# Side-chain swaps in a minibinder against a tRNA methyltransferase

The target was tRNA (guanine-N(7)-)-methyltransferase from *Caulobacter vibrioides*.

Target sequence: MTTPQQPHGPLRSFGRLKSRPVKPRQQALLDTLLPEIAVPTGPFQPLDLMPEAKAVWLEIGFGGGEHMASQAGRNPETLVIGAEPFVNGVASAVRHVEEQALKNVRIHEGDARDVVDWLPDACLDRVFIMFPDPWHKARHNKRRLIQPEFVAKLARVMKPGAALRFATDWADYAEWTTERVLADPSFRFADEAADRNAIPADHVTTRYEEKKLGDCAPVFLDFTRG

Starting minibinder: MEFIEVDLDGHEVIISKVDDEELEIYAADSNRPVYVLIEGDEVDLTPPPNPEDEIEKKVYEFAKELMRSKGFKVLDDDDD

Backbone model:
Amino acid sequence: MTTPQQPHGPLRSFGRLKSRPVKPRQQALLDTLLPEIAVPTGPFQPLDLMPEAKAVWLEIGFGGGEHMASQAGRNPETLVIGAEPFVNGVASAVRHVEEQALKNVRIHEGDARDVVDWLPDACLDRVFIMFPDPWHKARHNKRRLIQPEFVAKLARVMKPGAALRFATDWADYAEWTTERVLADPSFRFADEAADRNAIPADHVTTRYEEKKLGDCAPVFLDFTRG
Amino acid sequence: MEFIEVDLDGHEVIISKVDDEELEIYAADSNRPVYVLIEGDEVDLTPPPNPEDEIEKKVYEFAKELMRSKGFKVLDDDDD
């Protein structure tokens, strides 16, 4: 055991401050490419970012970016906007954008609520919310992304007929989401009879799913904005 | 945002302050952080580590020990 350095005061007492959250290659991408593909801060028009876009999609909580990058690659005429607060996920996603030479992705490092607040009315054709943090303990449920206020904000930015897909591997969160989304008159299930455990044909398995950390098989809830 | 890097048994671990009530603690190449939620002199850690992931378990225990060393009471994982 080495003798530790002198500890600092309360907030400083977590150790010596540093500024190296990711590996050097990933940090270079965050410093150079990310600023070029960042979502603008504040209100913006998606078609100003890609005037030729035939559709605009939002992925909330894209994690490492595998699903987002695959969707963007498969749909080169679609502007795909993603939001992710975790720096490791953002770095991974920027790497995917570079490696696949994607030109139709814009990334927000931060809270997806920022992007939803900045977006204009009825501009989105599709929203993906893929395996958001479950906050499964009752005292943490207030942290869940899916709240009535947020559902109403999604309804504002989604076009009539737009699709919302929510995926979770926590049974309580699936029930929670169903209740709250369907309580908003703007939403209905896309297919009342769908098997919610069937993997959608357009789905791309994420690294999170491969770890099987939830309490159930993945549940896919597909809603239509009326 | 403040970042602190520590070595934990040869693993690079990041302590990141989100705000006065929340820290994120994670291995540098991890898929997700441990959230440290601060309320008064108590802290709550979530999510529990994958029991088959030795690094996640070490990070989780490190986070508990760190917060105890700062005078916080760490709530049990089973408390609701």
């Amino acid at each position: 055991m080495t003798t530790p350095q002198q500890p600092h005061g309360p907030l400083r007492s977590f150790g010596r401050l540093k500024s190296r959250p990711v590996k050097p290659r990933q940090q270079a991408l965050l410093d150079t490419l990310l600023p070029e593909i960042a979502v603008p801060t504040g209100p913006f028009q998606p078609l100003d970012l890609m005037p030729e876009a035939k559709a605009v999609w939002l992925e909330i909580g894209f994690g490492g970016g595998e699903h987002m990058a695959s969707q963007a690659g498969r749909n080169p005429e679609t502007l795909v906007i993603g939001a992710e607060p975790f720096v490791n996920g953002v770095a991974s996603a920027v790497r995917h954008v570079e490696e696949q030479a994607l030109k139709n992705v814009r990334i927000h490092e931060g809270d997806a609520r920022d992007v939803v607040d900045w977006l204009p009315d009825a501009c989105l054709d599709r929203v993906f919310i893929m395996f958001p943090d479950p906050w499964h303990k009752a005292r943490h449920n207030k942290r869940r992304l899916i709240q009535p206020e947020f559902v109403a904000k999604l309804a504002r930015v989604m076009k009539p007929g737009a699709a919302l897909r929510f995926a979770t591997d926590w049974a309580d969160y699936a029930e929670w989401t169903t209740e709250r989304v369907l309580a908003d008159p703007s939403f209905r299930f896309a297919d009342e009879a769908a098997d919610r455990n069937a993997i959608p044909a357009d789905h791309v398995t994420t690294r999170y799913e491969e770890k099987k950390l939830g309490d159930c098989a993945p549940v896919f809830l597909d809603f239509t904005r009326g | 945002m403040e970042f602190i890097e520590v070595d934990l048994d040869g693993h690079e671990v990041i302590i990141s302050k989100v705000d006065d009530e929340e820290l994120e603690i994670y291995a540098a190449d991890s898929n997700r952080p441990v959230y440290v939620l601060i309320e008064g002199d108590e802290v709550d850690l979530t999510p529990p580590p994958n029991p088959e992931d030795e690094i996640e378990k070490k990070v989780y225990e490190f986070a508990k020990e760190l917060m105890r060393s700062k005078g916080f009471k760490v709530l049990d994982d089973d408390d609701d």

All structures and binding outcomes below were predicted computationally, and none was measured.

## 1. L66M

Binder L66, in the helix, rested against target F14. Predicted affinity was essentially unchanged with methionine, and the starting sequence remained the working design. M66 made no lasting contact, and the pose shifted, rearranging the backbone hydrogen bonds of the binder's N-terminus. The leucine contact appeared dispensable.

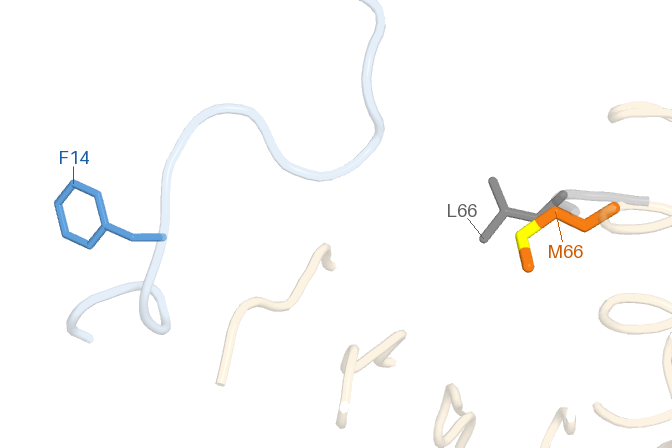
L66M near target F14, with the old side chain gray, the new one orange and the target blue. Each close-up shows one of several predicted models, with close polar atoms joined by dashes; only those that persist from model to model count as bonds in the text.

## 2. I4L+N50Y+L66F

Binder I4, in the first strand, touched target F14 through L17, while loop residue N50 met target L213 and L66 met F14. Computed binding went down, and the mutant was dropped. Y50 added a hydrogen bond to target K211, but L4 kept only F14 and F66 had no stable partner. Thinner packing around F14 may have contributed, although no swap was isolated.

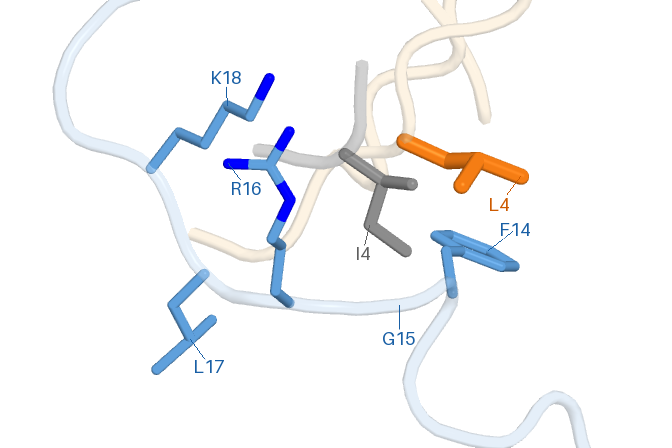
I4L beside target residues F14 through K18.

## 3. Y35R

On the fourth strand, binder Y35 hydrogen-bonded to target D133 and lay against W135. Arginine increased predicted affinity and entered the working design. R35 formed a salt bridge with D133 while still touching W135, suggesting that a long, positive side chain suited this pairing of a carboxylate and an aromatic ring.

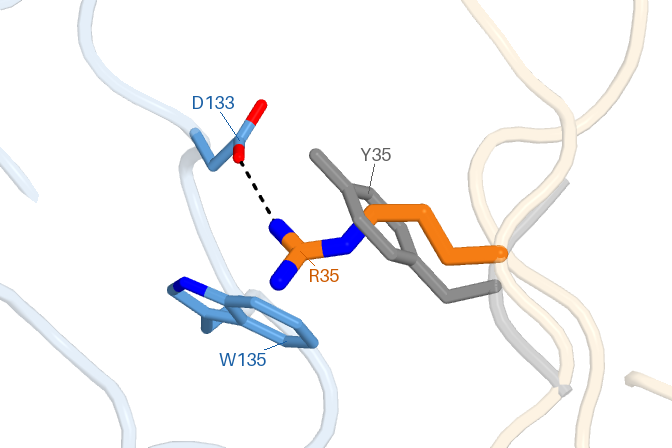
Y35R with target D133 and W135.

## 4. T46Y

Binder T46, on the fifth strand, contacted target W135. With tyrosine, computed binding went up, and the swap was kept. Y46 spread across target D133, P134 and W135 and hydrogen-bonded to the W135 backbone, probably covering surface that threonine could not reach. Salt bridges also appeared from binder E39 to target K142 and R143, and from binder D77 to target R139.

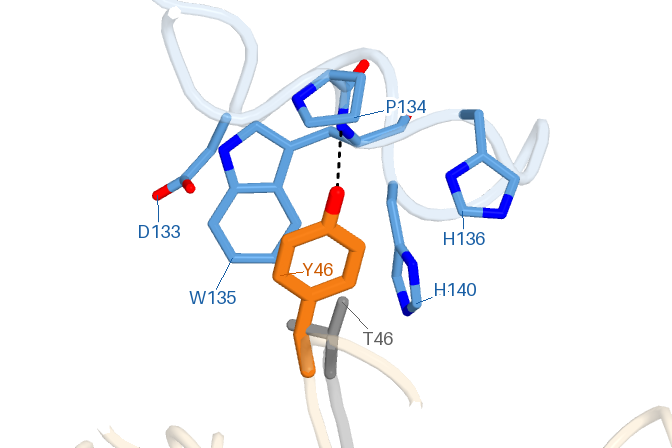
T46Y among target D133, P134, W135, H136 and H140.

## 5. F3E+I4L+Y46E

Binder F3, in the N-terminal loop, touched target R20, P21 and V22; I4 touched F14 and L17; and Y46 covered D133 through W135. Predicted affinity decreased sharply, so the swaps were discarded. In the shifted pose, E3 only grazed the target, while L4 lay along F14 through L17. E46 kept W135 and hydrogen-bonded to target H140 but lost D133 and P134. Replacing a ring with negative charge near D133 was a plausible cause, though it was not tested alone.

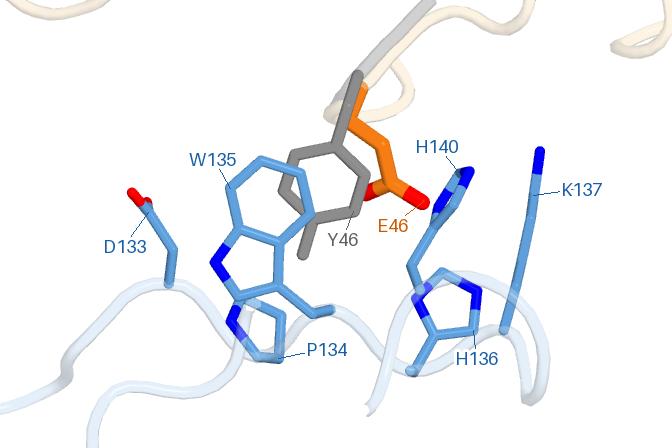
Y46E with target D133 through K137 and H140.

## 6. L23I

Binder L23, on the third strand, leaned on target F14. Computed binding held steady, and leucine was retained. I23 had no persistent target contact, so this contact with F14 probably contributed little.

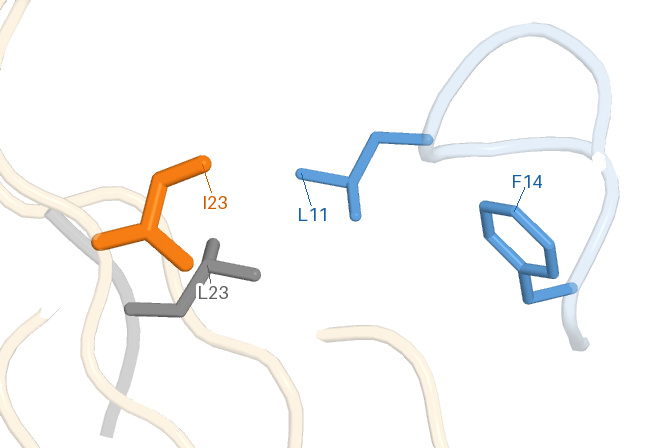
L23I near target L11 and F14.

## 7. D44E

Binder D44, on the fifth strand, formed a salt bridge with target R139 and a hydrogen bond with H140. Predicted affinity probably decreased, and the swap was not adopted. E44 preserved both interactions, but the pose moved and binder E39 lost its bridge to target R143. Accommodating the extra methylene may have displaced the binder.

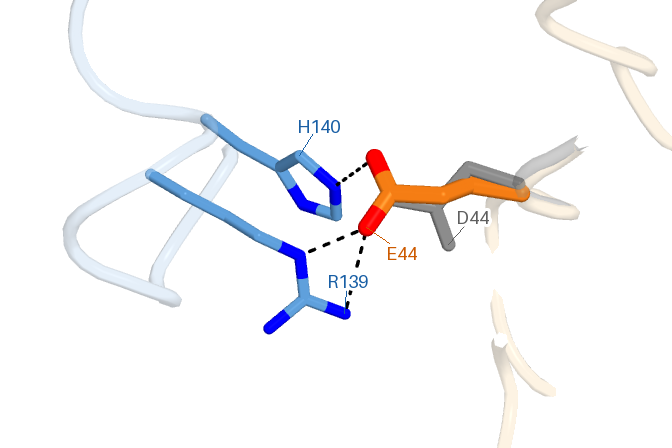
D44E with target R139 and H140, the old binder superimposed on the new pose.

## 8. D41Y

Binder loop residue D41 had no regular partner on the target. Tyrosine left computed binding about level and was not kept. The pose shifted, but Y41 also found no lasting partner, as expected for a position outside the interface.

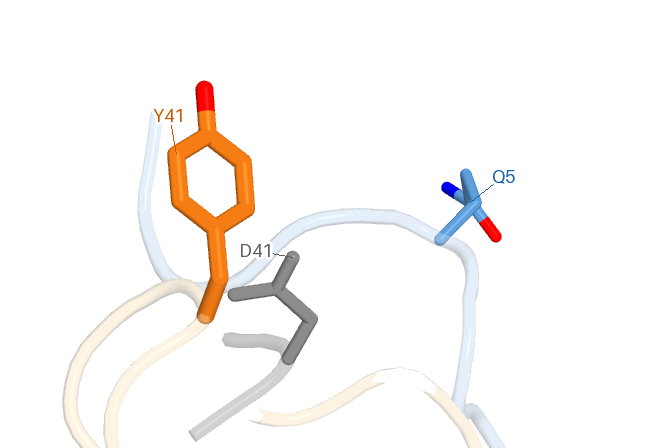
D41Y shown with target Q5.

## 9. F3Y+E22Q+N31T

Binder F3 lay against target R20 through V22, strand residue E22 had no stable contact, and loop residue N31 hydrogen-bonded to target R207. Predicted affinity increased, and all three swaps joined the working design. Y3 touched target K18, R20 and P21 and made a main-chain hydrogen bond with K18. T31 hydrogen-bonded to target K211, while Q22 stayed unengaged. Either new bond might have helped, but the gain could not be assigned to one swap.

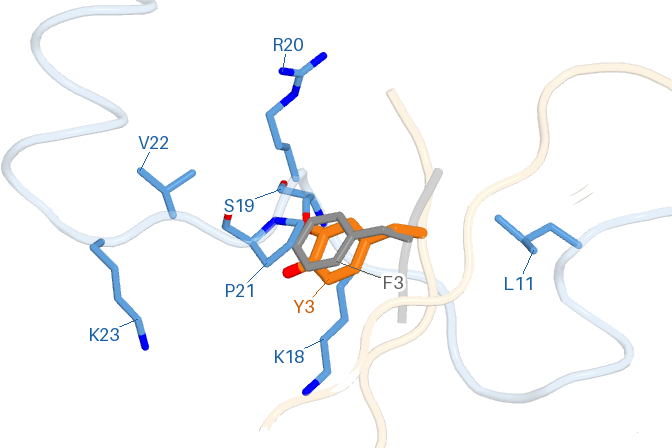
F3Y with target L11 and K18 through K23.

## 10. K70L

From the helix, binder K70 hydrogen-bonded to the backbone of target S13 and touched F14. The swap sent computed binding down, and lysine stayed. L70 held neither contact, and the pose shifted. Leucine is shorter and has no side-chain donor, which likely removed an anchor.

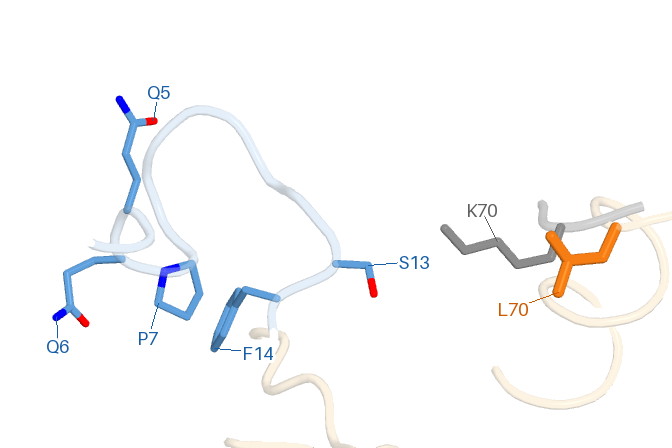
K70L with target Q5 through P7, S13 and F14.

## 11. E2V+P33F+D80E

These binder loop residues had separate partners: E2 touched target L17, P33 touched target F86, and D80 formed a salt bridge with target K137. A decrease in predicted affinity left the working design as it was. V2 and F33 kept their partners, but E80 lost its bridge and the pose moved. The missing bridge or the loss of proline's rigidity could have been responsible.

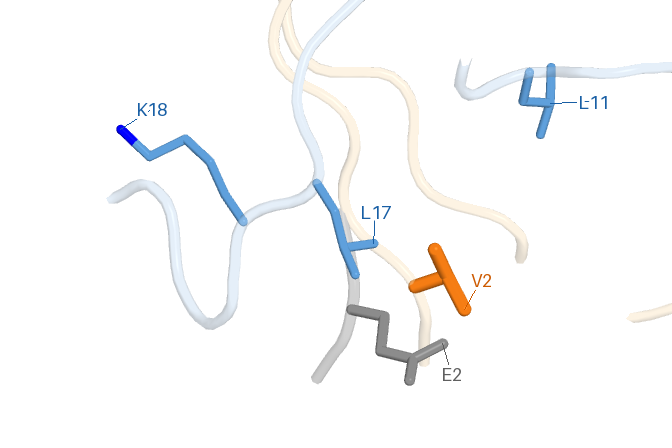
E2V near target L11, L17 and K18.

## 12. P33W

Binder P33, against target F86, was next swapped alone. Computed binding went down steeply, and proline was retained. W33 reached target P85 as well as F86, but the binder shifted and its E39 lost the bridges to target K142 and R143. Those bridges had also vanished without penalty in D41Y, so excess bulk or an altered loop shape seemed likelier explanations.

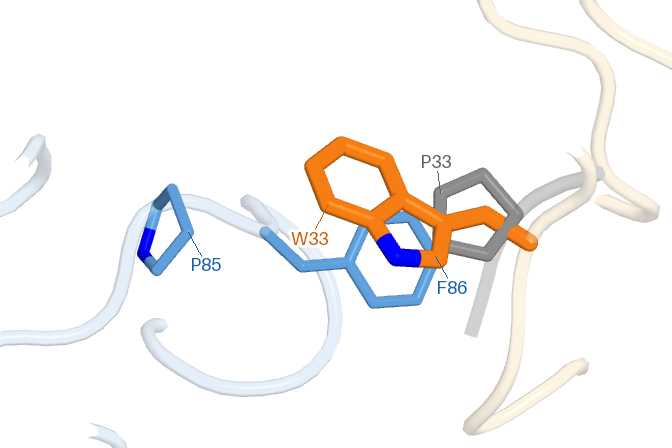
P33W with target P85 and F86, the old binder superimposed on the new pose.

## 13. Y3E

Binder Y3 contacted target K18, R20 and P21, with a main-chain hydrogen bond to K18. Predicted affinity hardly moved, and the swap was not carried forward. E3 merely brushed target G15 and R16, while binder E2 gained a hydrogen bond to target S13 and binder E5 reached R20. The N-terminus apparently could compensate by rearranging, which also pointed away from F3E as the main liability in mutant 5.

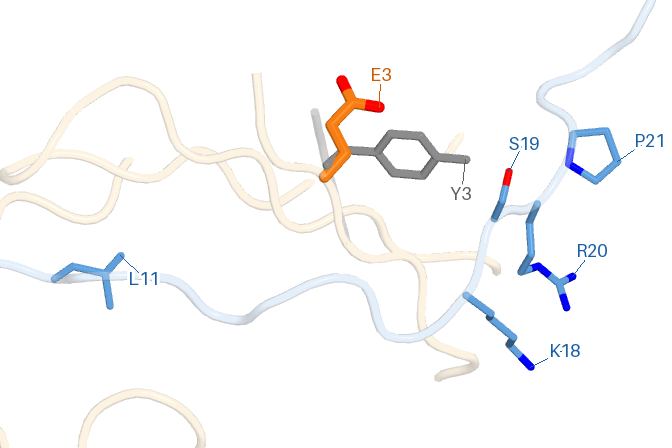
Y3E with target L11 and K18 through P21.

## 14. M1Y+R35K+D41S

Binder M1 lightly touched target K18 through R20, R35 engaged target D133 and W135, and D41 lacked a steady partner. Computed binding was similar, so the working design stood. K35 preserved both of arginine's contacts, consistent with positive charge being the useful feature. S41 remained unengaged. Y1 hydrogen-bonded to target E109 and the L17 backbone, gains that losses elsewhere may have offset.

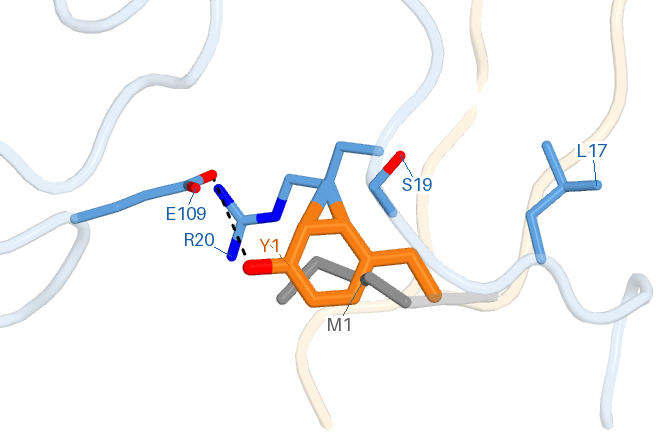
M1Y with target L17, S19, R20 and E109.

## 15. D78Y

In the binder's acidic tail, D78 made only glancing contact with target K137. No appreciable change in predicted affinity followed, and aspartate stayed. Y78 settled against target H136, K137 and H140, but binder D77 lost its hydrogen bond and salt bridge to K137, perhaps an even trade.

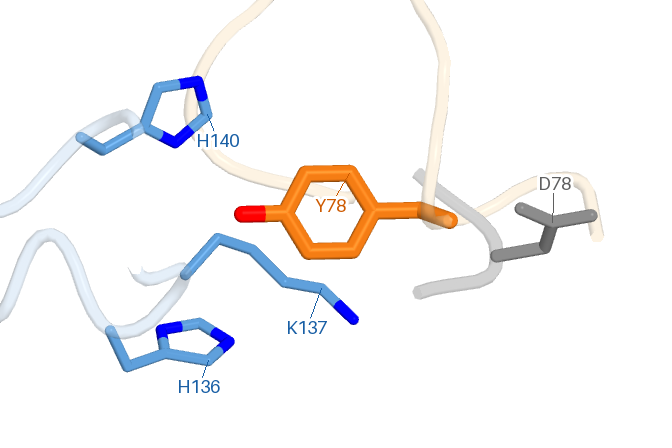
D78Y with target H136, K137 and H140, the old binder superimposed on the new pose.

## Final design and target preferences

The best design was mutant 9, carrying F3Y+E22Q+N31T+Y35R+T46Y relative to the start. Its predicted affinity was far higher than that of the starting binder, and its interface was modelled with moderate confidence.

Final sequence: MEYIEVDLDGHEVIISKVDDEQLEIYAADSTRPVRVLIEGDEVDLYPPPNPEDEIEKKVYEFAKELMRSKGFKVLDDDDD

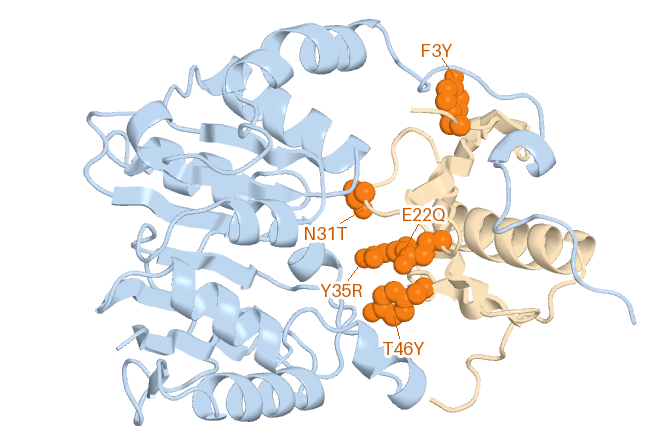
The final complex, with the target pale blue, the binder pale orange and side chains that differ from the start as orange spheres.

The clearest predicted gains came at target D133, P134 and W135. There the predictions favored a long, positive side chain at binder position 35 and a tyrosine at 46 that could both pack and hydrogen-bond. They also favored keeping a compact proline at 33 against target F86, a lysine at 70 reaching target S13 and F14, and probably the short aspartate at 44 beside target R139 and H140. Binder Y3, Q22 and T31 were supported only as a group.

The predictions argued against large aromatics at binder position 33, leucine at 70 and, by inference from a combined mutant, glutamate at 46. Single swaps at 3, 23, 41, 66 and 78 made little difference to computed binding, even when they added or removed contacts.